The starting design is a 65-residue minibinder that lays an extended N-terminal loop along a strand of its target and brings two helices up beside it. The target sequence comes from the large subunit of carbamoylphosphate synthase from Solibacillus. Every structure and binding outcome described here is computed, and none has been measured.

Target sequence: MPENGYDNYEVEAVLNTINRELAHKYIITELMIRTLERDRQHTEAFKMKDVMDKLFEQAIRKAKDELLALKNEMGKIGLRKQDEKKLDDTVTVYYFVQRGISDELRYMNYALRNHTMKEIERLLNIK

Starting binder: VPLNGYYSFDVEADPEEVIRDLRKLARRIEDDPRERARLVVSLREILPHYPDNPEFQEILRRVEQ

Here is the predicted structure of the unmutated complex.
């Protein structure tokens, strides 16, 4: 019965959950795009602003292609993002639905930042 | 890399940053049994990544109460 140690309590409804791995990929990819678009607005400060702007444009296009692929995958299983809410400085909650099943994905904000930075590093082939 | 937990953590982060944020979160949800149960699941998932930091075990014990 308590295979996870805590299934006996309020977590019984969570056993009817969405594809959380796919939702996670969507969340981080969306944040990656937001971060890149926000930082692109600051390329005006570079002496080589035209080159830097083109570099951001290429990165954003690649990230948007990845997001489109994720959206197509989500569509096949009826998964979609409903909303997101930053609760405070430590936690953000994402709301998803999959074929009538709702789920809430809670993230430590530091983890979102770290995952986003790692994903940008992957996108740009930086170690 | 957090898997199967209700709260997503990054276990490669500096333990001092994680502990600070965990204490703040534990305080915010102390009167919410459902959120406390969710945090307990996630803390048990990350504990093995911090074997030398007794603060994680201390936080878990307090949230379980």
């Amino acid at each position: 019965m308590p295979e996870n140690g805590y299934d006996n309590y309020e977590v019984e409804a969570v056993l009817n959950t969405i594809n959380r791995e796919l939702a996670h990929k969507y969340i981080i990819t969306e944040l990656m795009i937001r971060t890149l678009e926000r930082d692109r607005q600051h390329t005006e400060a570079f002496k080589m602003k035209d080159v830097m702007d083109k570099l951001f444009e290429q990165a954003i296009r690649k990230a948007k292609d990845e997001l489109l692929a994720l959206k197509n995958e989500m569509g096949k299983i009826g998964l979609r993002k409903q909303d997101e809410k930053k609760l405070d400085d430590t936690v953000t909650v994402y709301y998803f639905v999959q074929r009538g099943i709702s789920d809430e994905l809670r993230y430590m904000n530091y983890a979102l930042r770290n995952h986003t930075m790692k994903e940008i590093e992957r996108l740009l082939n930086i170690k | 890399v957090p898997l199967n937990g209700y709260y997503s953590f990054d276990v490669e982060a500096d333990p001092e940053e994680v502990i600070r944020d965990l204490r703040k979160l534990a305080r915010r949800i102390e009167d919410d049994p459902r959120e406390r149960a969710r945090l307990v699941v996630s803390l048990r998932e990350i504990l093995p990544h911090y074997p030398d930091n007794p603060e994680f075990q201390e936080i878990l014990r307090r949230v379980e109460q």

The binder's Ser8 pairs its backbone with the target's Arg106 and Met108. Around it, binder residues Tyr7, Phe9, Ala13, Val18 and Leu25 cover a largely nonpolar patch formed by the target's Val91, Met108 and Tyr110. Salt bridges line the rim: the binder's Asp10 and Glu12 reach the target's Lys118, Glu17 reaches Arg113, Lys24 and Arg28 meet Asp89 and Asp88, and Glu35 meets Arg106. Each variant mutates the binder and is compared with the reference, the best design up to that point.

Relative to the starting design, P2A/L25M is predicted to disfavor complex formation. Binder position 2 has no lasting contact as either proline or alanine, and Met25 rests against the target's Val91 and Met108 just as leucine does. The contacts do not explain the loss, though both replacements are more flexible and may cost more to order.

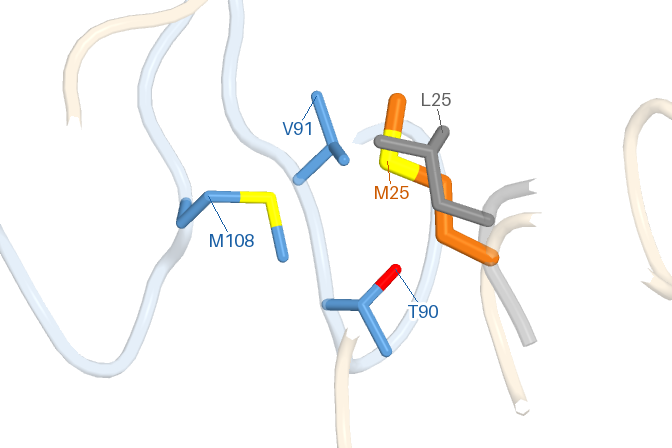
L25M beside the target's Thr90, Val91 and Met108, with the old side chain in gray, the new one in orange and target residues in blue. Each close-up shows one of several predicted models, with close polar atoms joined by dashes; the discussion ignores those that don't recur across predictions.

Swapping in V18Y/R38E is expected to leave a much weaker binder, and no reliable bound arrangement emerges. In the reference, Val18 of the first helix lies against the target's Tyr110, where a large ring may not fit. Glu38, in the second helix, would remove a like-charge approach to the target's Arg106, but any benefit is hidden in the pair.

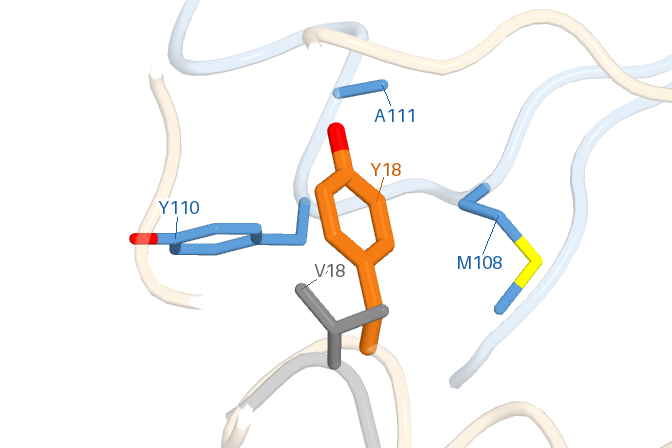
V18Y with the target's Met108, Tyr110 and Ala111.

G5Y/E12D appears detrimental to predicted binding. The shorter Asp12 keeps the salt bridge to the target's Lys118, whereas Tyr5 loses the backbone hydrogen bond that glycine makes to the target's Arg20 and gains nothing steady in return. Glycine may allow a loop shape that tyrosine cannot easily adopt.

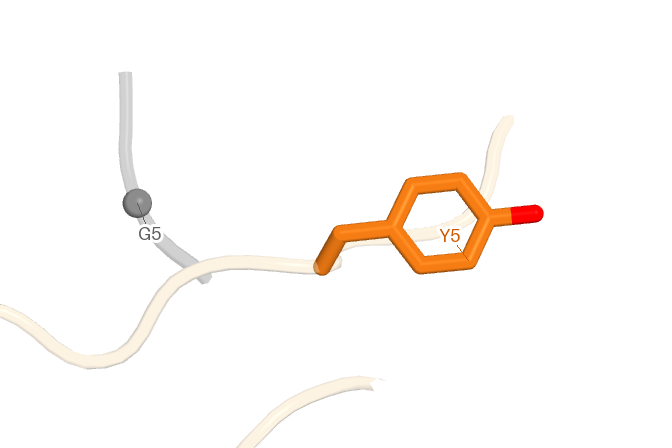
G5Y, with the old binder laid onto the new pose and no target residue near enough to be drawn.

S8I/E35R is strongly favorable for modelled binding and becomes the reference. Ile8 preserves the backbone pairing and extends its contacts from the target's Tyr107 to Leu105 and Arg106. A branched hydrophobic residue suits both an extended backbone and these neighbors. The binder's Leu3 also settles against the target's Arg20 and Glu21, and its Tyr6 gains a hydrogen bond to Arg106. Arg35 trades a salt bridge with Arg106 for a like-charge approach, so isoleucine is the easier explanation, although neither mutation is tested alone.

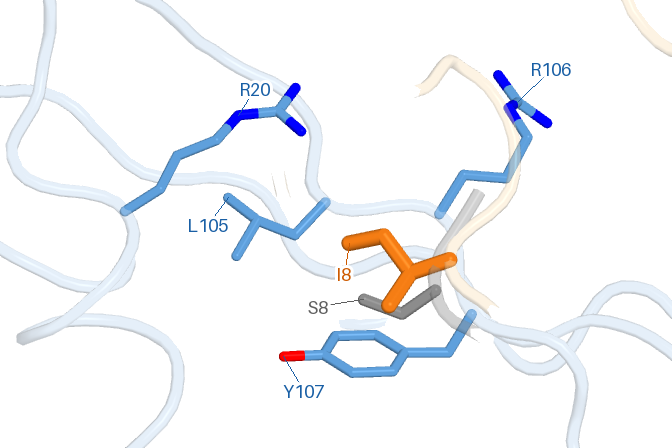
S8I among the target's Arg20, Leu105, Arg106 and Tyr107.

Against this reference, L3V/D10V seems to strongly disfavor complex formation, with no dependable pose predicted. The binder's Leu3 normally lies along the target's Arg20, Glu21 and His24, which the shorter valine may struggle to span. Asp10 sits against the target's Tyr110, Ala111 and His115 and pairs with Lys118, so valine there puts a nonpolar group in a partly polar site.

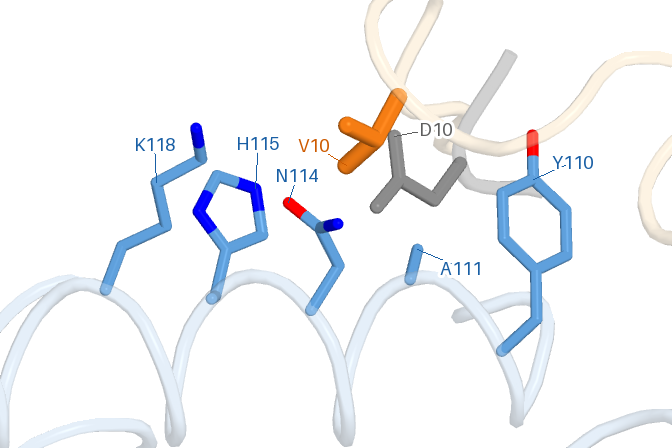
D10V with the target's Tyr110, Ala111, Asn114, His115 and Lys118.

Introducing V18S/D21L is predicted to make the binder far weaker, and the complex cannot be placed with confidence. Serine removes nonpolar surface that faces the target's Tyr110. Leucine replaces an aspartate of the first helix that touches the target's Thr90 and Tyr110 and forms a salt bridge with Arg113. Either could be responsible.

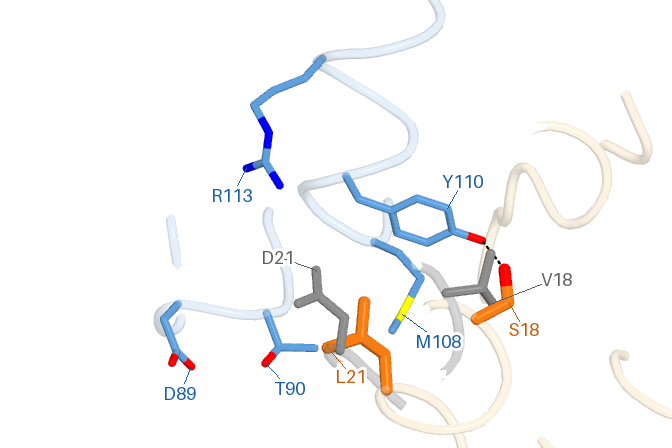
V18S/D21L with the target's Asp89, Thr90, Met108, Tyr110 and Arg113.

D21K/L25F appears harmful to computed binding. Lys21 still touches the target's Tyr110 but leaves Thr90 and now holds a positive charge near Arg113. Phe25 keeps leucine's partners, the target's Val91 and Met108, while the binder's Ala13 loses Tyr110 and its Tyr6 loses Arg106. Repulsion, added bulk or both may disturb the fit.

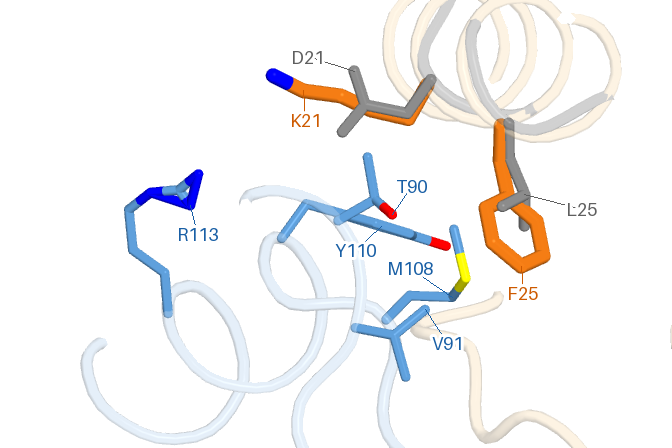
D21K/L25F near the target's Thr90, Val91, Met108, Tyr110 and Arg113, with the old binder laid onto the new pose.

N4H/D21P is favorable for predicted binding and is carried forward. His4, like asparagine, only grazes the target's Arg20. Pro21 makes light contact with the target's Thr90, Met108 and Tyr110, and both it and the binder's Glu17 are left without a salt bridge to Arg113, so that pairing seems dispensable. Meanwhile the binder's Val1 gains the target's His24, and Asp10 hydrogen-bonds to Asn114. Proline usually disrupts a helix, and here it may subtly reshape one, but the gain cannot be assigned to either mutation.

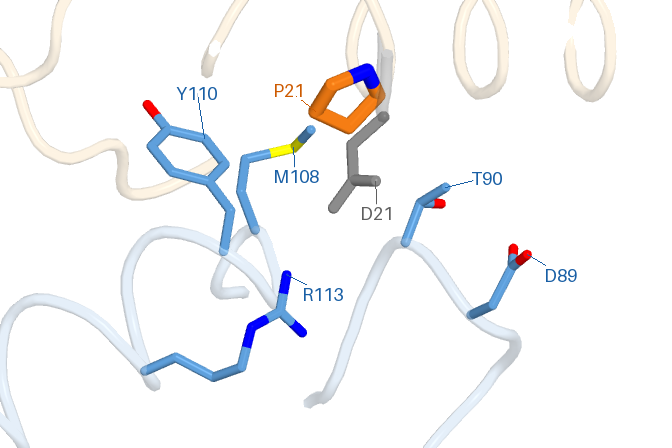
D21P with the target's Asp89, Thr90, Met108, Tyr110 and Arg113.

Relative to the new reference, Y7L/I8L is computed to disfavor complex formation severely, yielding no trustworthy pose. The binder's Tyr7 spans the target's Val91 and Arg106, and leucine lacks its broad aromatic face. Leu8 has the same volume as isoleucine but is less inclined to form a strand. Hydrophobic character alone is apparently not enough in this segment.

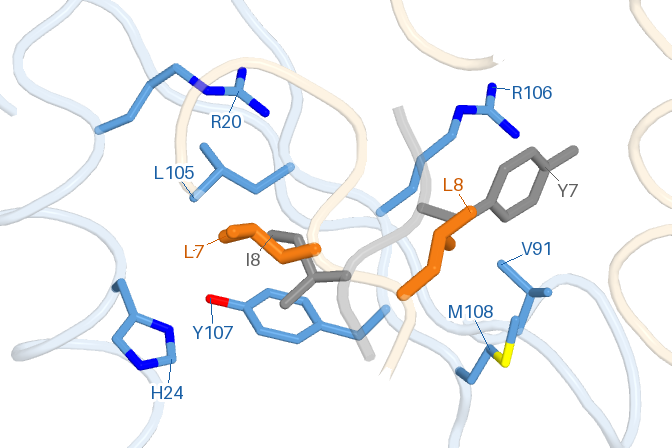
Y7L/I8L with the target's Arg20, His24, Val91, Leu105, Arg106, Tyr107 and Met108.

Swapping in V1L/D10S is expected to give a weaker binder. Leu1 only brushes the target's His24 and His115, against which valine sits closely. Ser10 retains the hydrogen bonds to the target's Tyr110 and Asn114 but cannot form a salt bridge with Lys118, and the binder's Glu12 loses its own. A small polar residue can evidently occupy the site, and the cost may lie in the missing charge or the looser terminus.

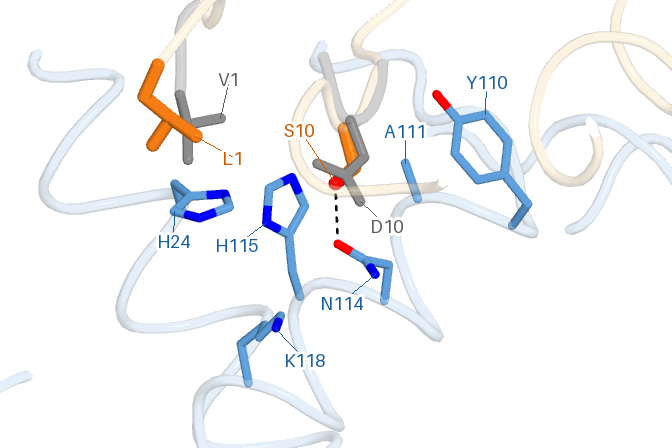
V1L/D10S with the target's His24, Tyr110, Ala111, Asn114, His115 and Lys118.

V1I/E17K appears detrimental to modelled binding. Ile1 holds the target's His115 but not His24. Lys17, in the first helix, gives up glutamate's hydrogen bond to the target's Asn114 and most of its contact with Tyr110, while the binder's Glu12 shifts to those residues from Lys118. As with Leu1, the binder's Leu3 stops lying against the target's Arg20, suggesting that a larger first residue unsettles the loop.

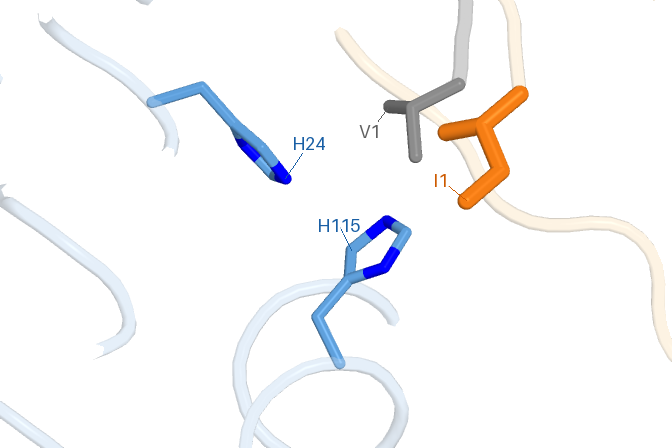
V1I with the target's His24 and His115.

I8V/F9A is highly unfavorable for predicted binding. Val8 no longer pairs with the target's Arg106 and Met108, and bonds instead to Tyr110. Ala9 touches the target's Ala111, where phenylalanine covered Met108 and Tyr110, and the binder's Tyr7 leaves Val91. The loop appears to slide out of register, which suggests that the large side chains, one or both, fix its position along the strand.

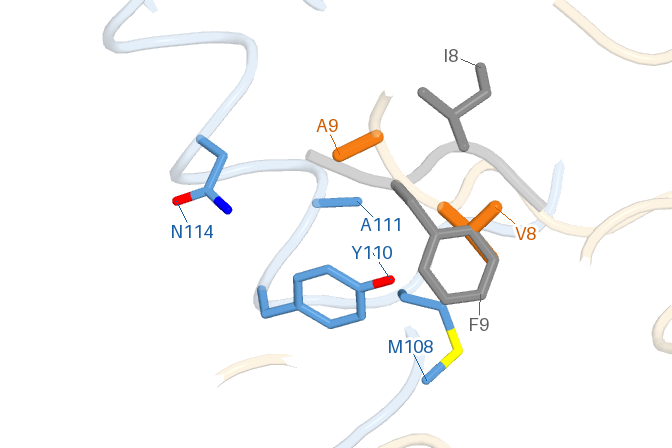
I8V/F9A near the target's Met108, Tyr110, Ala111 and Asn114, with the old binder laid onto the new pose.

Compared with the reference, D14P/R38Q is predicted to favor complex formation, and it becomes the new reference. Neither new residue contacts the target steadily. Gln38 removes a positive charge near the target's Arg106, and the binder's Arg35 now lies against that arginine and forms a salt bridge with Glu104. Less crowding of positive charge could explain the gain, as could Pro14 stiffening the loop just before the first helix.

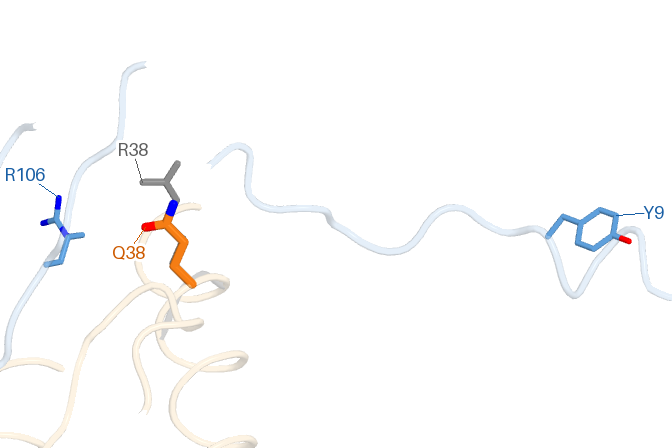
R38Q with the target's Tyr9 and Arg106.

Introducing Y6F/R35V is expected to leave a much weaker binder. Phe6, like tyrosine, hardly reaches the target's Arg106. Val35 loses arginine's contacts with the target's Glu104 and Arg106, and the binder's Ala13 and Lys24 slip from Tyr110 and Thr90. Valine is short and poorly suited to a helix, making it the more obvious suspect, though the lost tyrosine hydroxyl may also matter.

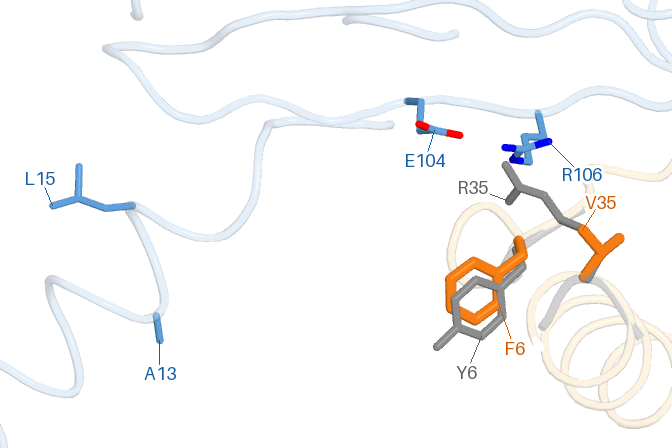
Y6F/R35V with the target's Ala13, Leu15, Glu104 and Arg106.

E12K/E17A appears inconsequential for predicted binding, and the reference is kept. Lys12 has no steady partner, and Ala17 loses the hydrogen bond to the target's Asn114 and only skims Tyr110. The salt bridges from binder positions 10 and 12 to the target's Lys118 disappear, as does that from Arg35 to Glu104. These rim pairings probably add little, as is common where water competes for charged groups.

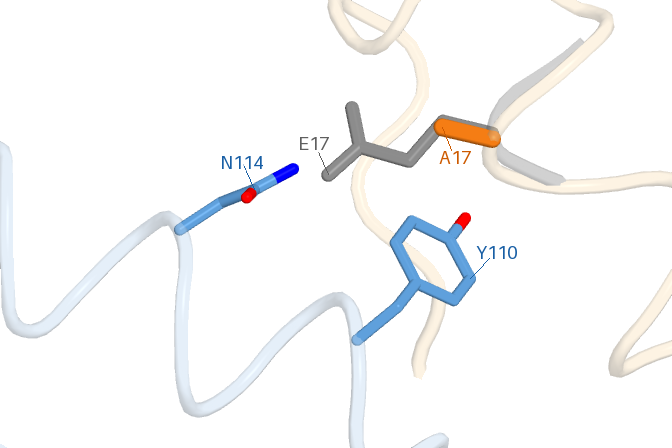
E17A with the target's Tyr110 and Asn114.

A13M/L22I is unfavorable for computed binding. Ile22 stays at the fringe of the target's Met108, as leucine does, and Met13 adds the target's Asn114 to alanine's contact with Tyr110. However, the binder's Glu17 loses Tyr110, and Asp10 loses His115 and Lys118. Methionine may crowd its neighbors, or isoleucine may fit the first helix less well.

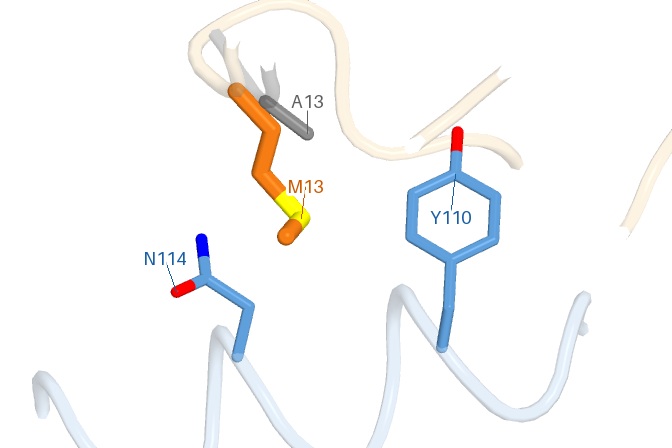
A13M with the target's Tyr110 and Asn114.

Relative to the reference, V18M/R35E seems to disfavor complex formation in the predictions. Met18 still touches the target's Tyr110, but the binder's Ala13 and Glu17 no longer do, as if displaced by the longer side chain. Glu35 restores the starting residue without restoring its salt bridge to the target's Arg106, and it gives up the pairing with Glu104. Opposite charges in the same neighborhood do not guarantee an interaction.

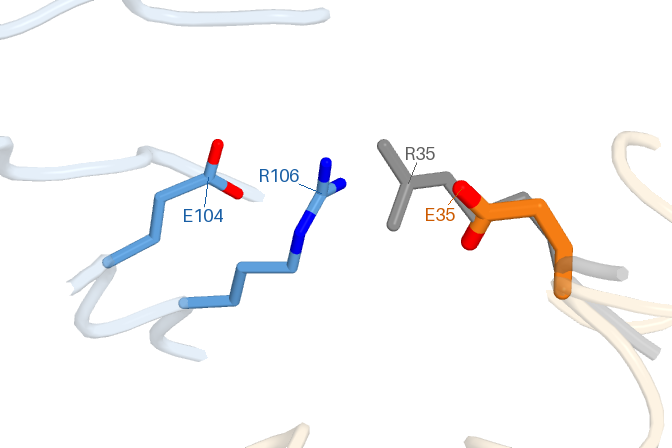
R35E with the target's Glu104 and Arg106.

Swapping in E12I/R28K is predicted to leave a far weaker binder, with no convincing pose. Arg28, in the first helix, bridges the target's Asp88 and Asp89, and lysine keeps the charge but lacks the broad guanidinium group that can engage both. Since position 12 earlier lost its salt bridge to the target's Lys118 without evident cost, suspicion falls on Lys28, although isoleucine could also distort the loop.

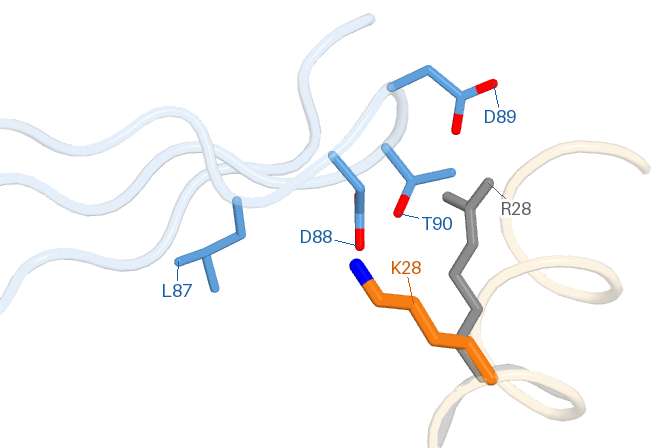
R28K near the target's Leu87, Asp88, Asp89 and Thr90, with the variant laid onto the earlier design's pose.

The best design overall carries N4H/S8I/D14P/D21P/E35R/R38Q. Its interface is modelled with confidence, and it is predicted to bind far better than the start.

Final binder: VPLHGYYIFDVEAPPEEVIRPLRKLARRIEDDPRRRAQLVVSLREILPHYPDNPEFQEILRRVEQ

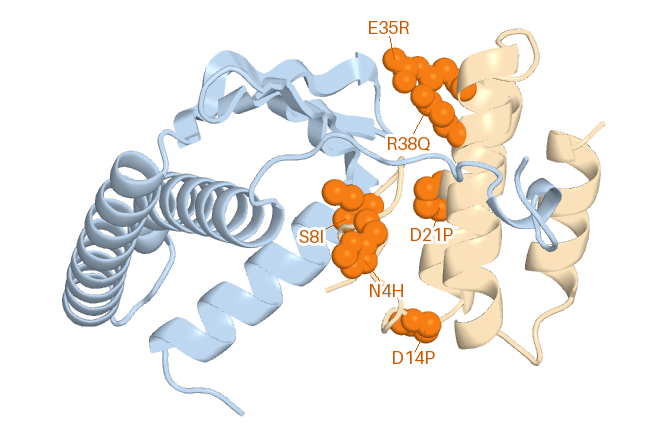
The whole final complex, with the target in pale blue, the binder in pale orange and the side chains that differ from the start as orange spheres.

For this target, the predictions favor an extended segment paired with the backbone of Arg106 and Met108, with the caveat that every preference is inferred from paired mutations. On the binder, that segment is best served by aromatic residues at 7 and 9, isoleucine at 8 and aspartate at 10. Val1, Leu3 and Gly5 hold the start of the loop against the target's Arg20, Glu21 and His24. Compact nonpolar residues, the binder's Ala13, Val18 and Leu25, suit the surface of Tyr110, Met108 and Val91. Arginine is favored at binder position 28, facing the target's Asp88 and Asp89, and at 35, near Glu104 and Arg106, alongside a neutral residue at 38. Prolines at 14 and 21 are accommodated.

The predictions argue against shrinking the side chains of the paired segment, adding bulk around the target's Tyr110 or at the binder's N-terminus, and replacing Gly5 with a large residue. Salt bridges to the target's Arg113 and Lys118 appear negotiable, and matter less than keeping the loop in register and the nonpolar surfaces closely matched.